Fitting a nanobody to a GntR family regulator

A protein surface that mixes oily side chains with charged ones asks two things of a binder. It has to cover the hydrocarbon with something of matching shape, and it has to give the nearby charges either a partner or access to water. The site considered here, on a GntR family regulatory protein from Micromonospora pallida, is such a surface: a largely helical patch where leucine, isoleucine and tyrosine lie beside a glutamate and a lysine.

The target sequence, which may be one domain of the full protein, is: MIGDAEPTGVLTMPTAQPSFRLIVDEIVEKIRTGDLKPGDKLPSTSQLASAYGVSNNTVYRALAILHDRNLIIGQQGRGTYVAERPAQ

The starting nanobody is: EVQLQESGGGLVQAGGSLRLSCAASGSTSRLLPHGWYRQAPGKQREVVAVILAFGNAIYVDSVKGRFTISRDNAKNTVYLQMNSLKPEDTAVYYCNVRDVLLGRVLEWGKGTLVTVSS

A model of the two together, with the target as the first chain:
């Protein structure tokens, strides 16, 4: 992939990640370290949005990525939980 | 584990300014909210300002427009710039850091005394 050129040498490269990616990375790391354990319940979408200072949609994007990686599971009406055996 | 150390307190005349610092040691993420709280003699500790993971700041009404919370991620330090100080701002000021995913305060600082004389 060809990156954007910056004529001044001042960094404009995509080192600033979108907020949803940073949230994904934090949750992945906490699962990896065991701070979040299989079966743990995550705060609700609105609680996460308020606590991080982002929109509900930003949190939905982060949770969708984690779900697609089989790191979390949703239970209708019961919330979101860390998966019992995270995918490889 | 994280440890927090406040500094910058002292005696200042009304109308003056102070900048408090809260330096973090250990592992802290810029995704963790940081807050400043204060406790005046005989009163309960109250929130003053909070800086959220992505830079949004929230202030109690009594300090809005006079105090500014900011964060320097390179130094792992959170600041509280206090302008137009009033005697009622006299308190011990504490910083803390919270974990959003665990829903708890990870650590409190030891406090720094601010005294505003008229």
């Amino acid at each position: 992939m060809i990156g954007d050129a910056e004529p001044t040498g001042v960094l404009t490269m995509p080192t600033a990640q979108p907020s949803f990616r940073l949230i994904v990375d934090e949750i992945v790391e906490k699962i990896r370290t065991g701070d979040l354990k299989p079966g743990d319940k995550l705060p609700s979408t609105s609680q996460l949005a308020s606590a991080y200072g982002v929109s509900n949609n930003t949190v939905y994007r982060a949770l969708a990525i984690l779900h697609d990686r089989n790191l979390i599971i949703g239970q209708q009406g019961r919330g979101t939980y860390v998966a019992e055996r995270p995918a490889q | 584990e994280v440890q927090l150390q406040e500094s910058g307190g002292g005696l200042v005349q009304a109308g003056g300014s102070l900048r408090l610092s809260c330096a973090a040691s250990g592992s802290t993420s810029r995704l963790l909210p940081h807050g400043w709280y204060r406790q005046a003699p005989g009163k309960q500790r109250e929130v003053v300002a909070v800086i959220l993971a992505f830079g949004n700041a929230i202030y109690v009404d009594s300090v809005k427009g006079r105090f500014t919370i900011s964060r320097d991620n390179a130094k792992n330090t959170v600041y509280l710039q206090m302008n137009s100080l009033k005697p009622e701002d006299t308190a011990v000021y504490y910083c803390n850091v919270r974990d959003v995913l665990l829903g708890r305060v990870l650590e409190w600082g030891k406090g720094t005394l601010v005294t505003v004389s008229s």

Residues are numbered sequentially along each chain, without an antibody numbering scheme. All structures here are computed, and each mutation's effect is inferred from the predicted interface rather than measured.

At the start, all three binding loops reach the target. Leu31 in CDR1 lies against the target's Leu22 and Glu26. CDR2 covers the area around the target's Tyr52, and its Asn56 hydrogen bonds to the backbone of Gly53. In CDR3, Asp99 forms a salt bridge with the target's Lys30, with Val100 and Leu101 making nonpolar contacts alongside. Each mutant is made from the best design so far and compared with it.

Leu52→Thr, in CDR2, likely makes the nanobody a looser binder than the starting design. The leucine rests against the target's Gly53, whereas the threonine meets Ala51 and Tyr52. The pose shifts, and the binder's Val100 loses its hold on the target's Tyr52. A shorter, more polar side chain may be unable to keep the loops seated as leucine does.

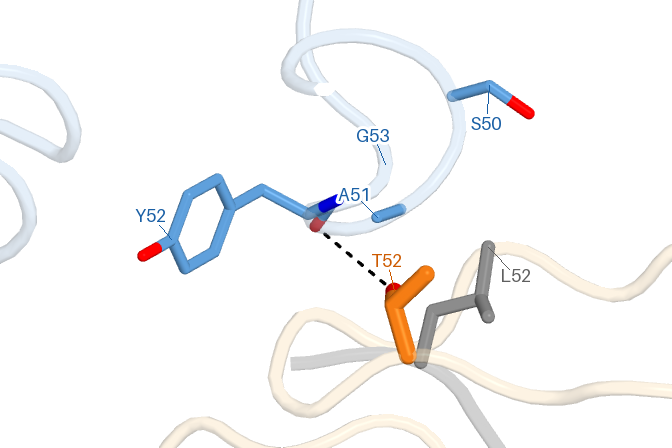
Leu52→Thr beside the target's Ala51, Tyr52 and Gly53, with the old side chain in gray, the new one in orange and target residues in blue. In every panel, a dashed line is a polar contact in that particular model; the discussion ignores those that don't recur across predictions.

After Phe54→Glu, also in CDR2, predicted affinity falls sharply. The phenylalanine ring lies among the target's Ser19, Leu22, Ile23, Tyr52 and Val54, and with glutamate the model finds no convincing way to dock the nanobody. This is a mostly greasy patch, and a carboxylate would probably give up its water there with little in return.

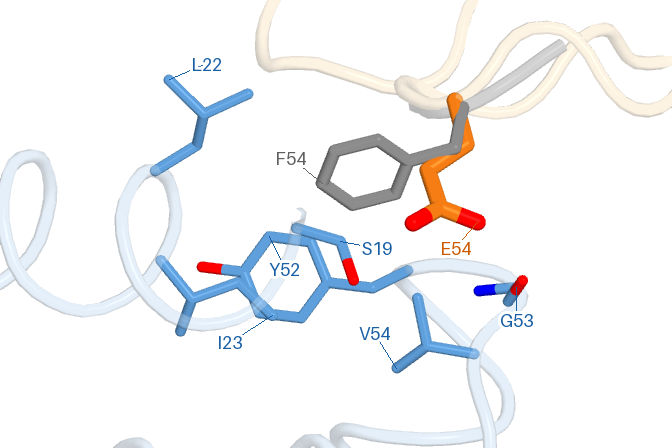
Phe54→Glu laid onto the earlier design's pose, among the target's Ser19, Leu22, Ile23, Tyr52 and Val54.

For the Leu102→Phe mutant in CDR3, binding probably deteriorates a great deal. The leucine only grazes the target's Asp35 and Leu36, yet the mutant has no reliable pose. Such light contact does not explain so large an effect, though the ring might disturb the shape of the loop.

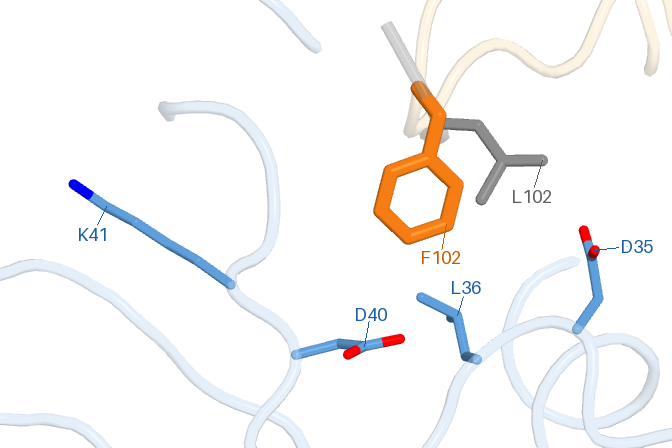
Leu102→Phe near the target's Asp35, Leu36, Asp40 and Lys41.

In the model, Leu31→Ile in CDR1 severely impairs recognition of the target. Leucine sits against the target's Leu22 and Glu26, while the isoleucine version cannot be placed with any confidence. The two side chains are isomers, so shape is the likely cause. Isoleucine branches right next to the backbone, which changes both its outline and the loop conformations it favors.

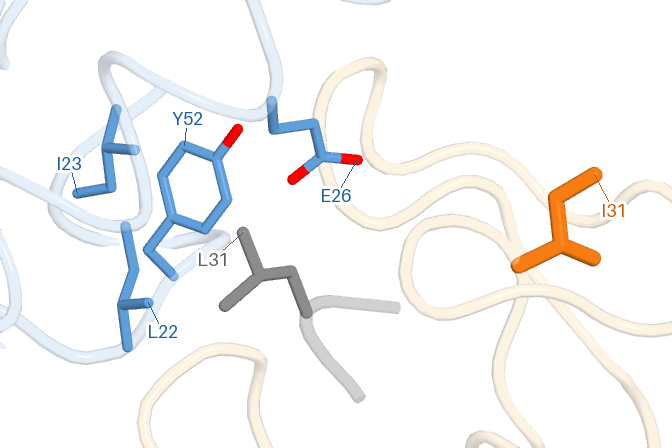
Leu31→Ile laid onto the earlier design's pose, with the target's Leu22, Ile23, Glu26 and Tyr52.

Pro33→Ile, further along CDR1, likely gives a tighter binder. Proline hardly reaches the target's Ala51, but isoleucine settles against it. Other parts of the loop engage too: Ser29 gains a hydrogen bond to the target's Glu26, and Leu31 extends its contacts to Ile23 and Tyr52. The benefit may come both from covering the alanine's methyl group and from freeing the backbone of proline's constraint. This becomes the best design so far, and Ile33 is carried forward.

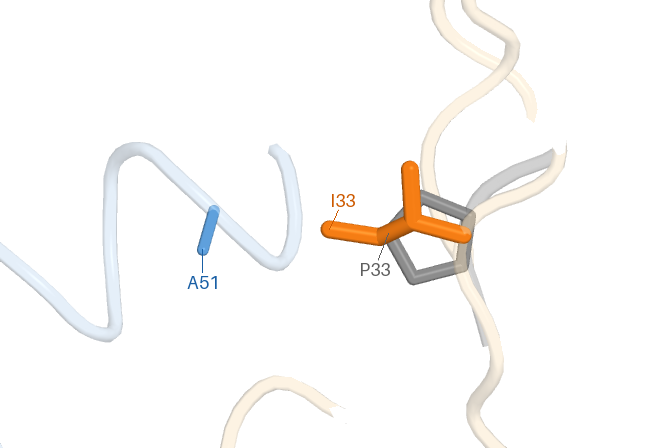
Pro33→Ile next to the target's Ala51.

With Ala53→Val in CDR2, predicted affinity stays about the same. Either side chain leans on the target's Tyr52, though in the mutant the binder's neighboring Leu52 loses its own contact with that ring. There seems to be room for a little more hydrocarbon but no net reward for it, and the alanine stays.

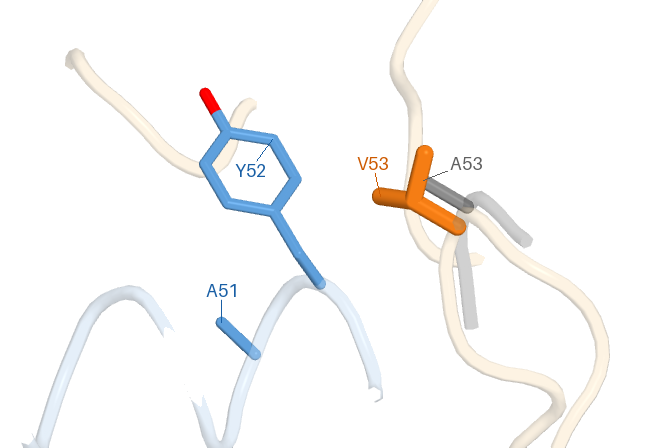
Ala53→Val beside the target's Ala51 and Tyr52.

For Ser29→Pro in CDR1, binding probably weakens. The serine's hydrogen bond to the target's Glu26 disappears, and proline merely brushes Glu26 and Lys30. Proline has neither a hydroxyl nor a backbone NH to offer a carboxylate, which could account for the decline.

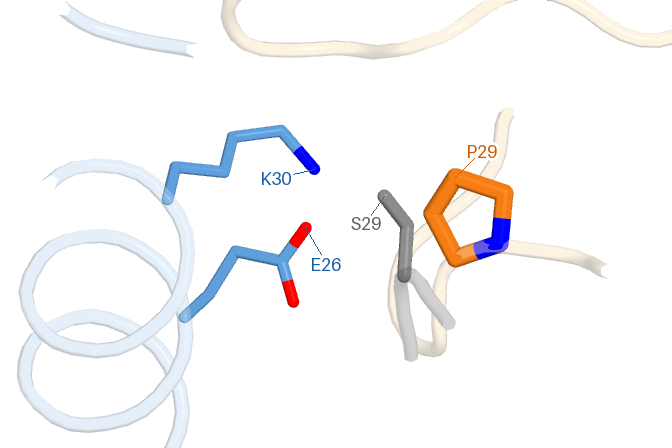
Ser29→Pro near the target's Glu26 and Lys30.

According to the model, Arg30→Asn in CDR1 leaves recognition essentially intact. The binder's arginine forms a salt bridge with the target's Asp25 and a backbone hydrogen bond to Glu26, and asparagine keeps only a faint touch on Glu26. Those bonds appear to be worth little overall, as is often true where water competes for polar groups. With nothing gained, arginine remains.

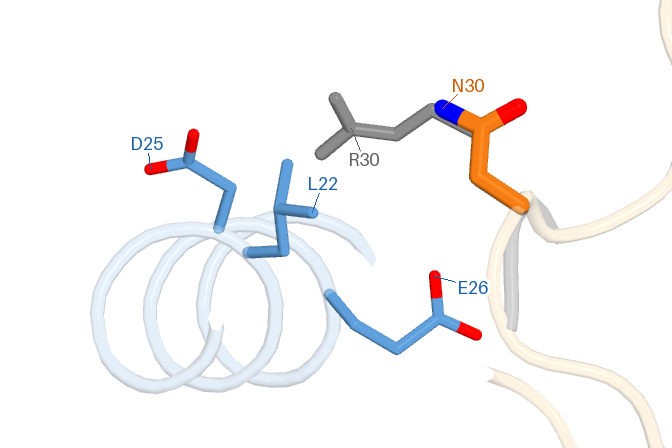
Arg30→Asn with the target's Leu22, Asp25 and Glu26.

Arg30→Gly, at the same position, likely makes a looser binder. Glycine gives up the same bonds as asparagine, so their loss alone is a poor explanation. This time the neighbors rearrange as well: Leu31 gains a backbone hydrogen bond to the target's Glu26 but leaves Leu22, and Ser29 loses its bond to Glu26. Glycine's flexibility may let CDR1 drift out of a useful shape.

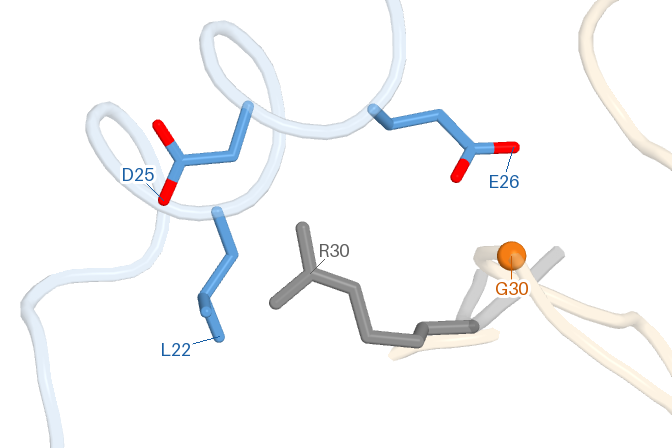
Arg30→Gly with the target's Leu22, Asp25 and Glu26.

Following Leu101→Phe in CDR3, computed affinity drops steeply. The leucine lies against the target's Ile27 and Lys30, and the ring keeps both while adding Leu36, Leu48 and Tyr52. But the pose moves. The binder's Arg30 picks up a salt bridge with Glu26, while Leu31 comes away from the target's Leu22 and Leu102 from its Lys30. The ring seems to fit only by displacing the rest of the nanobody, a reminder that one residue can touch more while the whole interface fares worse.

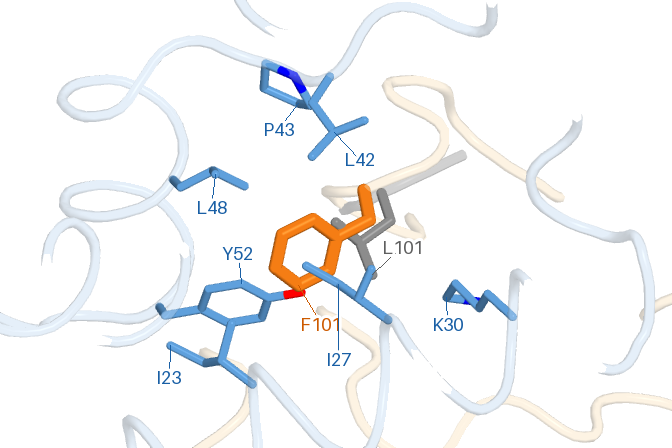
Leu101→Phe among the target's Ile23, Ile27, Lys30, Leu48 and Tyr52.

For the Leu101→Tyr mutant, binding probably becomes far weaker. In place of leucine's contacts with the target's Ile27 and Lys30, the model offers no dependable arrangement at all. Taken with the phenylalanine result, this suggests that an aromatic ring is too bulky here, and tyrosine adds a hydroxyl that would need a partner if buried.

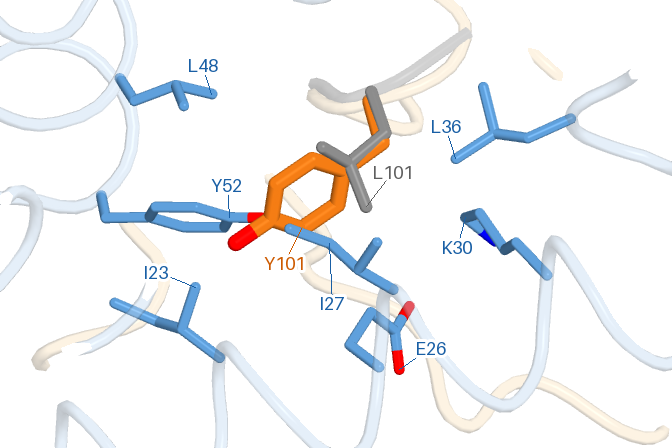
Leu101→Tyr laid onto the earlier design's pose, near the target's Glu26, Ile27, Lys30, Leu36 and Leu48.

Back in CDR2, Leu52→Phe is predicted to impair recognition badly. The binder's leucine now touches the target's Tyr52 and Gly53, while phenylalanine keeps Gly53 and trades Tyr52 for Ala51. That modest exchange hardly accounts for the size of the drop. Since threonine also fared poorly, the position may need leucine's particular size and shape.

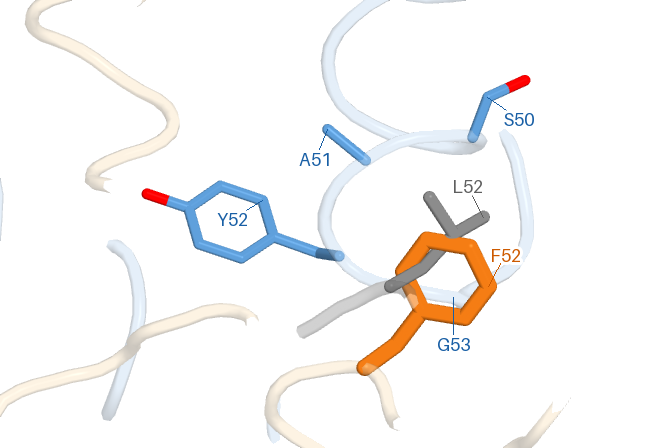
Leu52→Phe beside the target's Ser50, Ala51, Tyr52 and Gly53.

Ser29→Lys in CDR1 likely loosens binding. A lysine might be expected to pair with the target's Glu26, but it makes only glancing contact, and the serine's hydrogen bond is gone. As with proline, the replacement seems unable to supply a short polar link. The positive charge of the target's nearby Lys30 may also count against it.

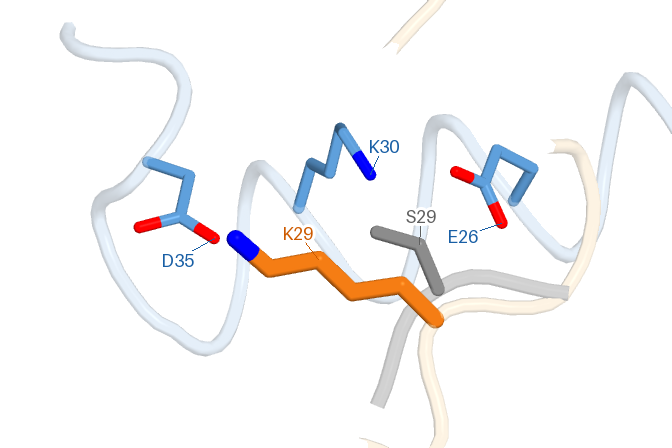
Ser29→Lys near the target's Glu26, Lys30 and Asp35.

With Val100→Pro in CDR3, predicted affinity rises. Proline lies against the target's Ala51 and Tyr52 just as valine does, and the binder's Leu102 actually loses contact with Lys30, so the contacts do not explain the gain. One possibility is that proline stiffens the loop in a shape suited to binding while still presenting a compact nonpolar surface. The best design so far now carries both Ile33 and Pro100.

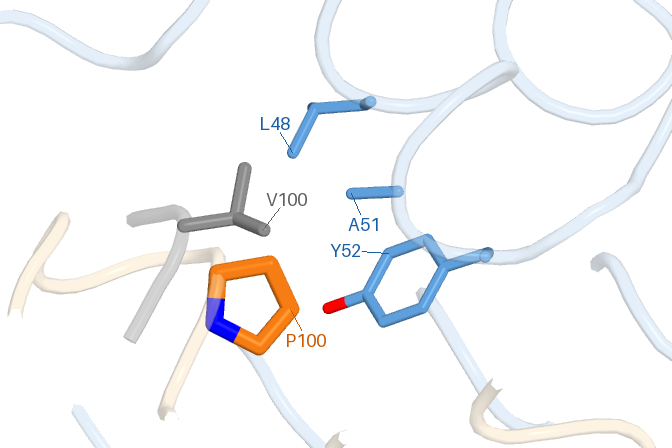
Val100→Pro against the target's Leu48, Ala51 and Tyr52.

For Ser29→Leu, binding probably deteriorates markedly. In the current design the serine hydrogen bonds to the target's Lys30 rather than Glu26, and leucine finds no lasting contact in its place. The pose shifts, and the binder's Arg30 loses its backbone bond to Glu26. Serine can both donate and accept hydrogen bonds, which plausibly suits this spot between opposite charges better than proline, lysine or leucine does.

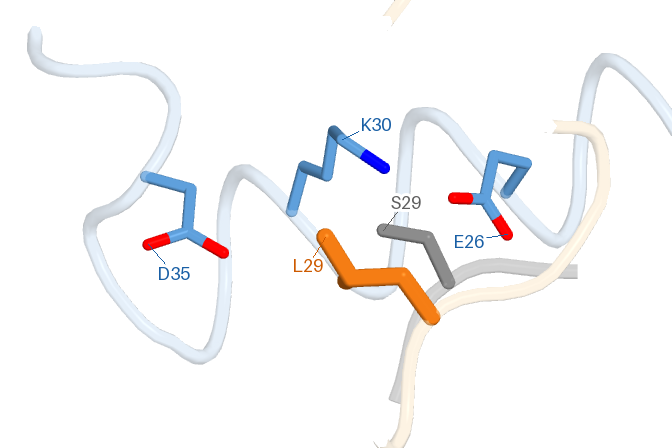
Ser29→Leu near the target's Glu26, Lys30 and Asp35.

In the model, Pro100→Phe greatly impairs recognition. The ring keeps proline's contact with the target's Ala51 but leaves Tyr52, reaching toward Pro43, Gln47 and Leu48 as the pose changes. Valine and proline are both compact, so phenylalanine is probably too large for their place, and any stiffening from proline is lost as well.

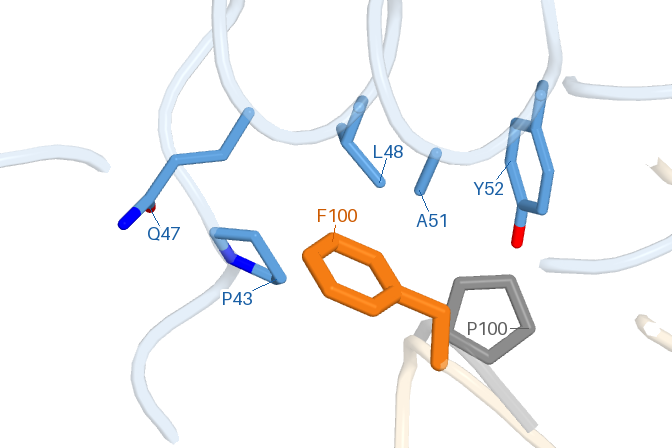
Pro100→Phe among the target's Pro43, Gln47, Leu48, Ala51 and Tyr52.

Leu52→Phe, this time with Pro100 in place, likely makes a much looser binder. Leucine here touches the target's Tyr52, and phenylalanine retains that contact while adding Ala51 and Gly53. Losing the tyrosine therefore cannot be the general reason this mutation fares badly. A poor fit for the rigid ring is more plausible, although the contacts do not show it directly.

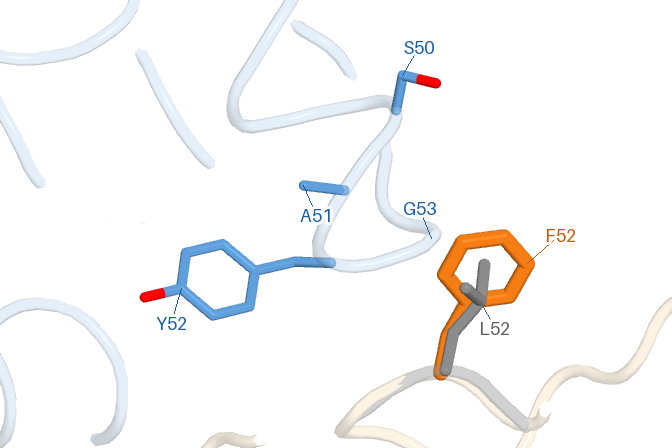
Leu52→Phe in the design carrying Pro100, beside the target's Ser50, Ala51, Tyr52 and Gly53.

The best design overall is the starting nanobody with Pro33→Ile/Val100→Pro. It is predicted to bind far better than the start, although confidence in its modelled interface is only moderate.

Its sequence is: EVQLQESGGGLVQAGGSLRLSCAASGSTSRLLIHGWYRQAPGKQREVVAVILAFGNAIYVDSVKGRFTISRDNAKNTVYLQMNSLKPEDTAVYYCNVRDPLLGRVLEWGKGTLVTVSS

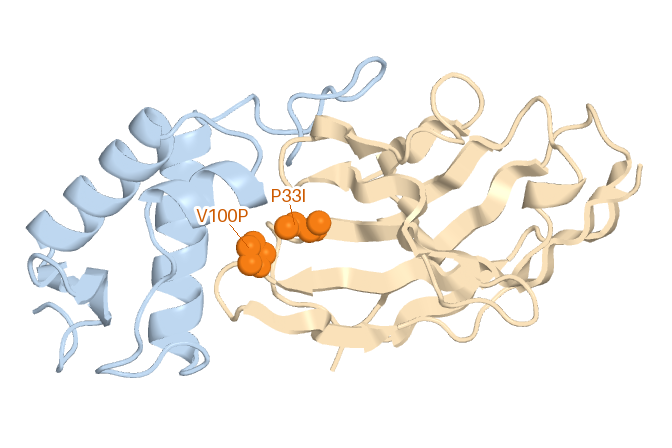
The final complex, with the target in pale blue, the nanobody in pale orange and the side chains of Pro33→Ile/Val100→Pro as orange spheres.

For this target, the predictions favor closely fitted nonpolar side chains around its Leu22, Ile23, Ile27, Ala51 and Tyr52. On the binder, that means an aromatic ring at position 54, leucines at 31, 52 and 101, isoleucine at 33 to cover the target's Ala51, and a compact proline at 100. Leucine is also preferred at 102, where it meets the target's Leu36, while position 53 accepts alanine or valine.

Among the polar positions, the predictions favor a small hydrogen-bonding serine at 29, near the target's Glu26 and Lys30, and either arginine or asparagine at 30. The binder's Asn56 and Asp99 keep their bonds to the target's Gly53 backbone and Lys30, with Asp99 also close to the like-charged Glu26, but neither was mutated, so their worth is untested. What the predictions disfavor is a negative charge at 54, glycine at 30, the beta-branched isoleucine at 31 or threonine at 52, and aromatic rings at 52, 100, 101 or 102, even where a ring reaches more of the target.